Mutating a minibinder against a bacterial 4a-hydroxytetrahydrobiopterin dehydratase

Target sequence: MKLTTEQIDQHLATLANGWKLNGHGHLYKEFTFDNFLDPLAFANKVAPIAEEMQHHPDLTISWGKFSVEIWTHDQNGITEKDFKLANQIEAI

Starting binder sequence: SVIEIIEKAFKKQITISQNIRNLIRERRKKLREKKRQGKDGEEIQEIKRRIKNLKTFFITSWITFLIAVGTIIYIAIIA

This is the structural model for those sequences.
Amino acid sequence: MKLTTEQIDQHLATLANGWKLNGHGHLYKEFTFDNFLDPLAFANKVAPIAEEMQHHPDLTISWGKFSVEIWTHDQNGITEKDFKLANQIEAI
Amino acid sequence: SVIEIIEKAFKKQITISQNIRNLIRERRKKLREKKRQGKDGEEIQEIKRRIKNLKTFFITSWITFLIAVGTIIYIAIIA
């Protein structure tokens, strides 16, 4: 269920550029834009994916930026679901 | 087409290779910082182990890629 540090390193290596673990140990990426509406629209594309998976990230929308923070609450760590969601977000 | 499939696989493998190099670089930076701080050997050995595992993954990912491409080419020849 909860991934080892080796598994996390391998998953990070195969994920698209820009994904990292933040200071809380959560999977994180910032997407940049040149307006406010596009990051909001991107978040609206992420929302149904997260809902279908029943795995809900923290999303932050700012002018020119969309950021996403993904982790598994009941495991207090990173699981395969977190990377699955990240990959589906990259498929948008 | 077979050519397009191989091109996409090669581009992905290049991305994986670059990501592994970046991760190793970041782990080496952390290793130097911990050594400068005088941290104990257990923490240093853990970082060294993660770097070793990333180096191994670099090699195995290339081997996996070459086997996959070779399999695709072999199937295309016997079809």

All structures and binding outcomes here are computed predictions, not laboratory measurements.

Problem: Binder Ile16, in helix 1, packs against target Thr14. How does Ile16→Phe compare with the parent sequence, the best design so far?

Solution: It ranks far worse, with no reliable placement on the target. The rigid aromatic ring is probably too bulky for this spot.

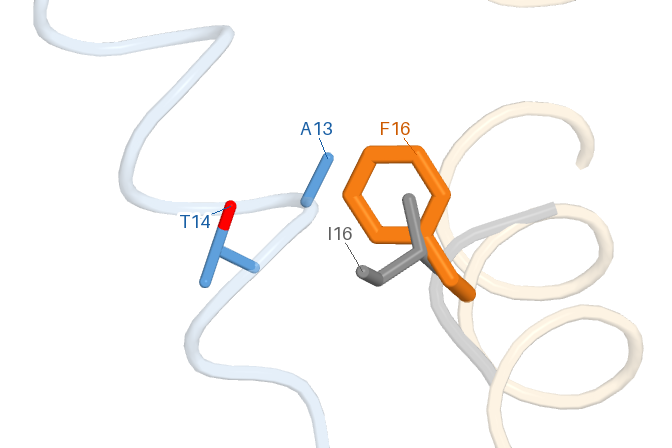
Ile16→Phe near target Ala13 and Thr14, with the old side chain gray, the new one orange and target residues blue. Throughout, dashed lines are the polar contacts of just the one model drawn; the text counts only contacts that most of the models share.

Problem: In binder helix 2, Glu46 lies near the like-charged target Glu6, which binder Asn53 only grazes. What does Glu46→Met/Asn53→Lys do?

Solution: Predicted binding is reduced, and the docking becomes uncertain. Replacing an acid and adding a base near Glu6 looks favorable, so the contacts do not explain the loss.

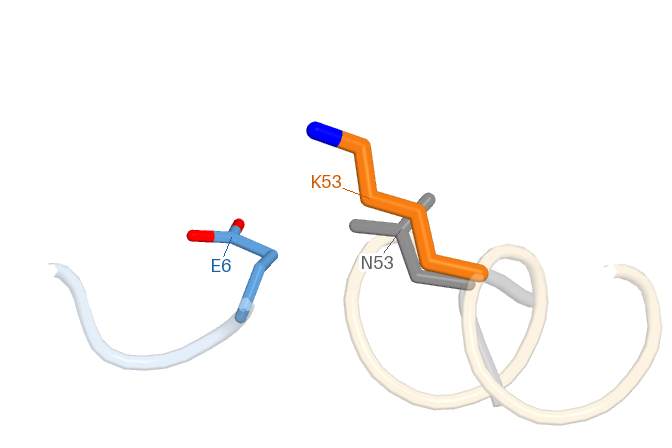
Asn53→Lys near target Glu6.

Problem: Binder Ile16 touches target Thr14, while Asn19, one turn along, packs on target Ala13 and hydrogen bonds to the backbone of Ala13 and Leu15. How does Ile16→Thr/Asn19→Asp fare?

Solution: The variant is a far poorer predicted binder, with no settled pose. Aspartate lacks asparagine's hydrogen bond donor, a possible cause, but this pair cannot separate the two mutations.

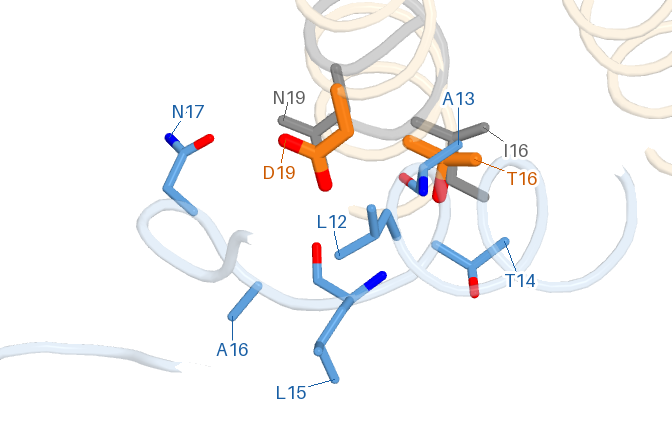
Ile16→Thr/Asn19→Asp laid onto the parent's pose, near target Ala13, Thr14 and Leu15.

Problem: In helix 2, binder Arg49 forms a salt bridge with target Glu6, and Arg50 forms one with target Asp9 while packing on Thr5. What follows from Arg49→Lys/Arg50→Lys?

Solution: The modelled interaction gets much weaker, and the binder's position is unclear. Both charges remain, so arginine's reach or its broad hydrogen-bonding tip may matter at one or both sites.

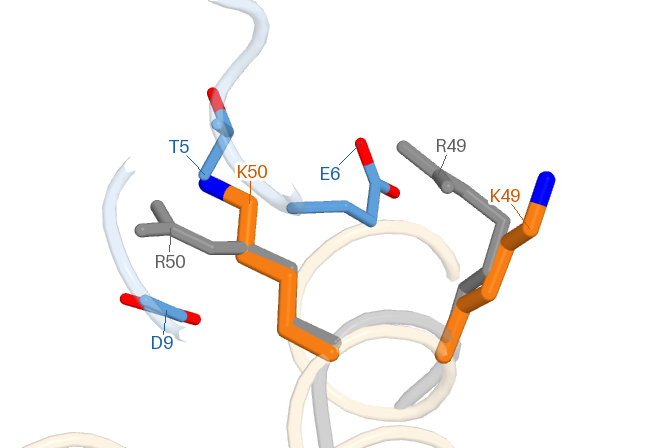
Arg49→Lys/Arg50→Lys near target Thr5, Glu6 and Asp9.

Problem: What happens with Arg49→His alone, at the binder residue that pairs with target Glu6?

Solution: Predicted binding is essentially unchanged, and the parent sequence stays. His49 makes no lasting target contact, which suggests that this salt bridge is dispensable.

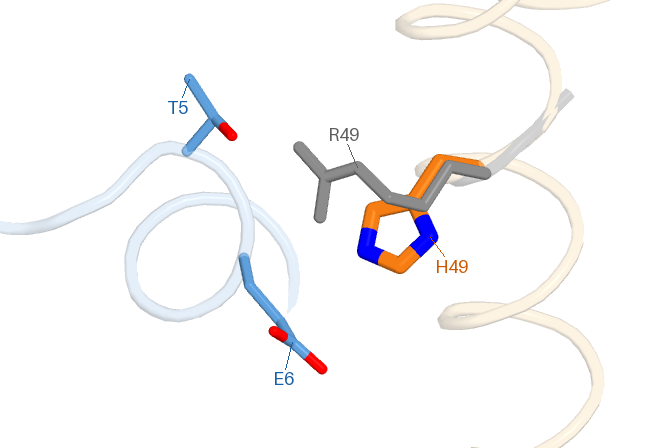
Arg49→His near target Thr5 and Glu6.

Problem: Binder Phe57, in helix 2, lies against target Gln10, Ala13 and Thr14. What is the effect of Phe57→Ser?

Solution: It is predicted to weaken binding greatly, leaving no dependable pose. A small polar serine presumably cannot cover the stretch of target helix that the ring does.

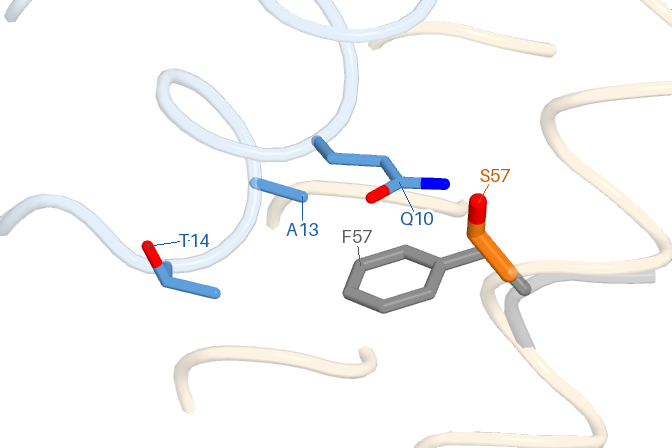
Phe57→Ser laid onto the parent's pose, near target Gln10, Ala13 and Thr14.

Problem: Binder Leu23, in helix 1, packs against target Leu12 and Ala13. How does Leu23→Met rank?

Solution: It ranks better and becomes the parent sequence. Met23 keeps both contacts and also reaches target Asp9. Its longer, flexible, unbranched side chain probably follows the helix surface more closely.

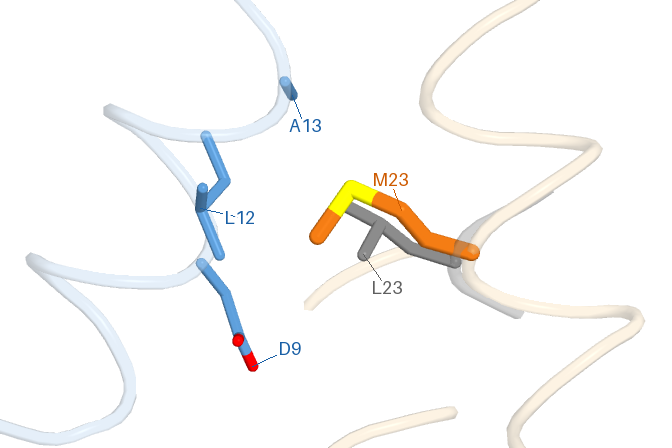
Leu23→Met near target Asp9, Leu12 and Ala13.

Problem: Binder Asn19 hydrogen bonds to the backbone of target Ala13 and Leu15, where the target helix gives way to a loop. What does Asn19→Asp do by itself?

Solution: Predicted binding falls sharply, and no convincing complex emerges. Helix ends expose carbonyl oxygens, to which an amide can donate hydrogen bonds. Aspartate has nearly the same shape but would likely be repelled.

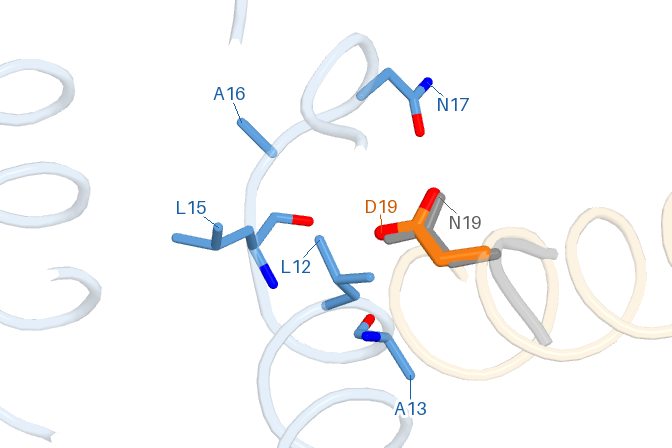
Asn19→Asp laid onto the parent's pose, near target Ala13, Leu15 and Ala16.

Problem: In the current parent sequence, Asn53 rests on target Glu6, and Phe57 on target Gln10, Ala13 and Thr14. How does Asn53→Arg/Phe57→His compare?

Solution: The pair ranks far worse, and its docking is unresolved. Histidine is smaller and more polar than phenylalanine, so a loss would fit the serine result, though Arg53 may also contribute.

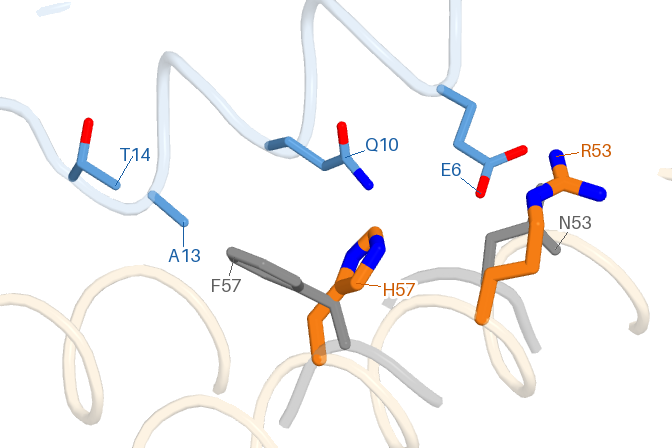
Asn53→Arg/Phe57→His near target Glu6, Gln10, Ala13 and Thr14.

Problem: Binder Arg50 packs on target Thr5 and pairs with Asp9. What comes of Arg50→Lys alone?

Solution: This is a much poorer predicted binder, without a trustworthy pose. Positive charge is apparently insufficient: arginine's flat guanidinium group may both engage the carboxylate and provide packing surface. This mutation could account for the earlier double lysine result.

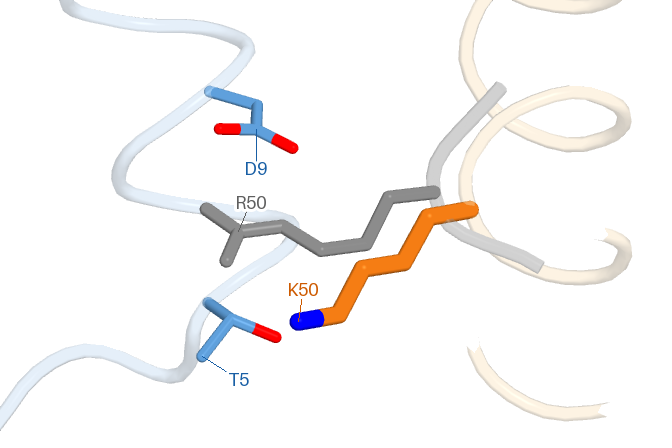
Arg50→Lys near target Thr5 and Asp9.

Problem: Binder Met23 contacts target Asp9, Leu12 and Ala13. What does Met23→Trp do?

Solution: The modelled interaction weakens greatly, and the binder cannot be placed with confidence. A site that accepts leucine and prefers methionine probably lacks room for a rigid double ring.

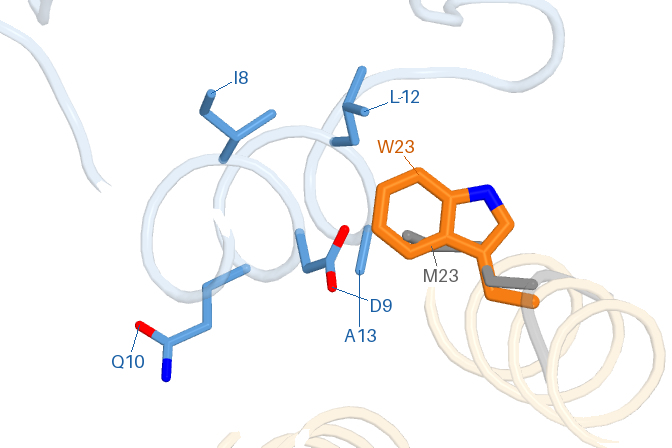
Met23→Trp near target Asp9, Leu12 and Ala13.

Problem: Binder Met23 spans target Asp9, Leu12 and Ala13, while binder Glu46 now just brushes target Thr5. How does Met23→Leu/Glu46→Ala fare?

Solution: It ranks worse. Leu23 keeps Leu12 and Ala13 but loses Asp9, and Ala46 has no persistent target contact. Undoing the methionine gain could explain the drop, although alanine's share is unknown.

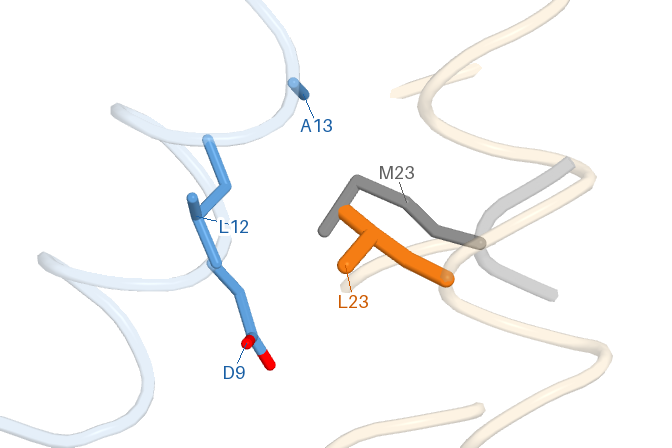
Met23→Leu near target Asp9, Leu12 and Ala13.

Problem: Binder Asn19 packs on target Ala13 and bonds to the backbone of Ala13 and Leu15. What is the effect of Asn19→Gln, which lengthens the side chain by one carbon?

Solution: Predicted binding is greatly reduced. Gln19 bonds instead to the backbone of target Leu12 and Trp19, and packs on Ala13 and Ala16. Since the amide survives, the site seems to need it at asparagine's exact reach.

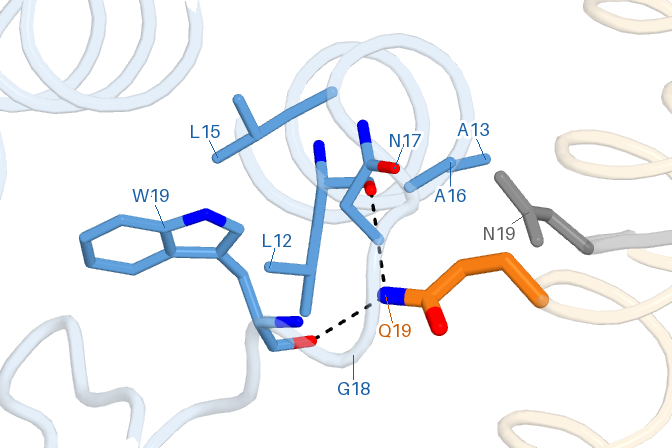
Asn19→Gln near target Leu12, Ala13, Leu15, Ala16 and Trp19.

Problem: Binder Arg50 engages target Thr5 and Asp9, and binder Asn53 touches target Glu6. What happens with Arg50→Lys/Asn53→Thr?

Solution: The variant ranks far worse and has no well-defined pose. Lys50 alone already causes a large loss, so little can be learned about Thr53, except that it does not compensate.

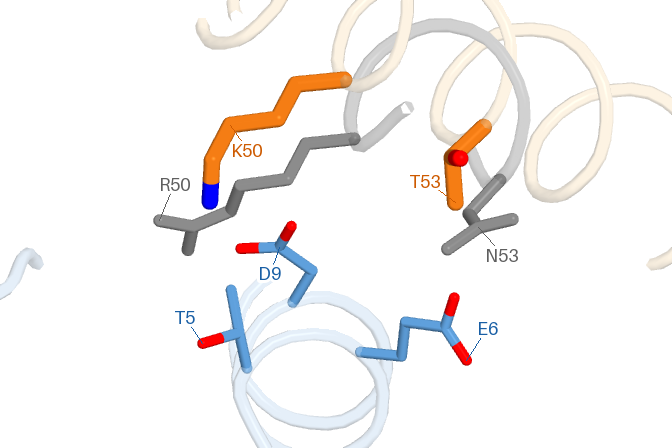
Arg50→Lys/Asn53→Thr near target Thr5, Glu6 and Asp9.

Problem: Binder Ile16 packs on target Thr14. How does Ile16→Thr do as a single mutation?

Solution: It is predicted to strengthen binding and joins Met23 in the parent sequence. Thr16 touches target Ala13 as well as Thr14. A smaller branched side chain may sit closer to the helix end, consistent with phenylalanine's poor result. The earlier loss with Ile16→Thr/Asn19→Asp therefore probably comes from the aspartate.

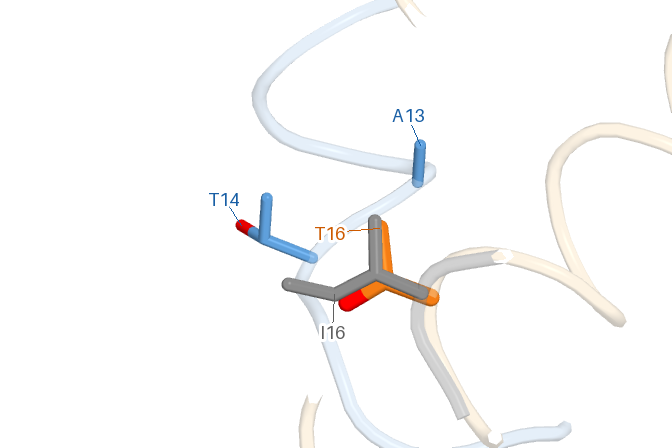
Ile16→Thr near target Ala13 and Thr14.

Problem: Binder Arg27, in helix 1, initially forms a salt bridge with target Asp9 but now hardly touches it. Binder Ile59, in helix 2, has no regular target contact. What does Arg27→Tyr/Ile59→Pro do?

Solution: Predicted binding is improved, and both mutations are kept. Tyr27 hydrogen bonds to Asp9 and packs against it, while Pro59 stays off the target. Binder Ile20 loses its contact with target Ala13, and Phe57 its contact with Thr14. Tyrosine's hydroxyl and ring offer a plausible explanation, but proline can bend a helix and may shift the fit, so neither earns the credit alone.

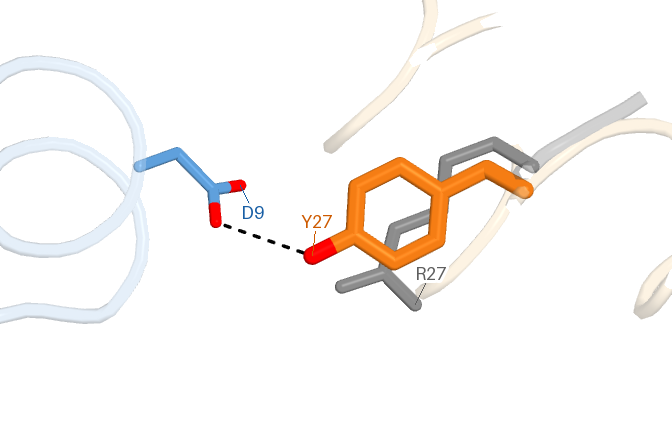
Arg27→Tyr near target Asp9.

The best design overall carries Ile16→Thr/Leu23→Met/Arg27→Tyr/Ile59→Pro. It ranks far better than the start, and its interface is predicted with confidence.

Final binder sequence: SVIEIIEKAFKKQITTSQNIRNMIREYRKKLREKKRQGKDGEEIQEIKRRIKNLKTFFPTSWITFLIAVGTIIYIAIIA

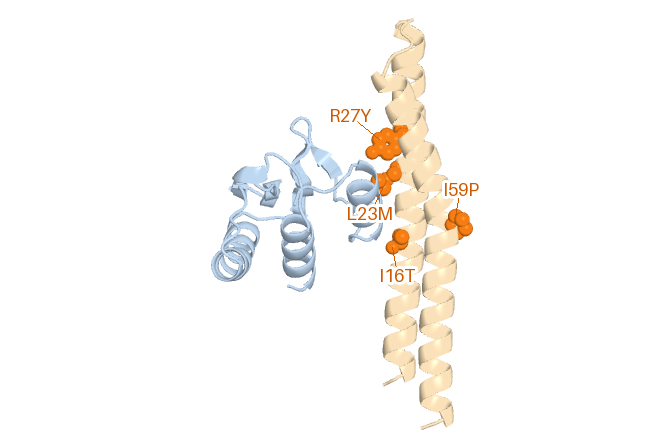
The whole final complex, with the target pale blue, the binder pale orange and the side chains that differ from the start as orange spheres.

The predictions favor a binder that lays two helices along the target helix from Thr5 to Thr14 and reaches the backbone just beyond it. In binder helix 1, they favor a small threonine at 16 against target Ala13 and Thr14, asparagine at 19 for the backbone of Ala13 and Leu15, and flexible methionine at 23 across Asp9, Leu12 and Ala13. Tyrosine at 27 appears to suit target Asp9, though it is tested only alongside Pro59.

In helix 2, the predictions favor arginine at 50 for target Thr5 and Asp9, and a hydrophobic ring at 57, where phenylalanine ends up against Gln10. Position 49 tolerates histidine. The final model also has binder Glu46 and Arg49 hydrogen bonding to target Thr5, Asn53 packing on Glu6, and Lys12 bonding to the backbone of Thr14, but no variant shows these contacts to be essential.

The predictions argue against bulky aromatics at binder positions 16 and 23, a small polar residue at 57, and even the conservative-looking Asn19→Asp, Asn19→Gln and Arg50→Lys. At 19 and 50, matching shape or charge alone appears insufficient, and the precise reach and hydrogen-bonding group seem to matter.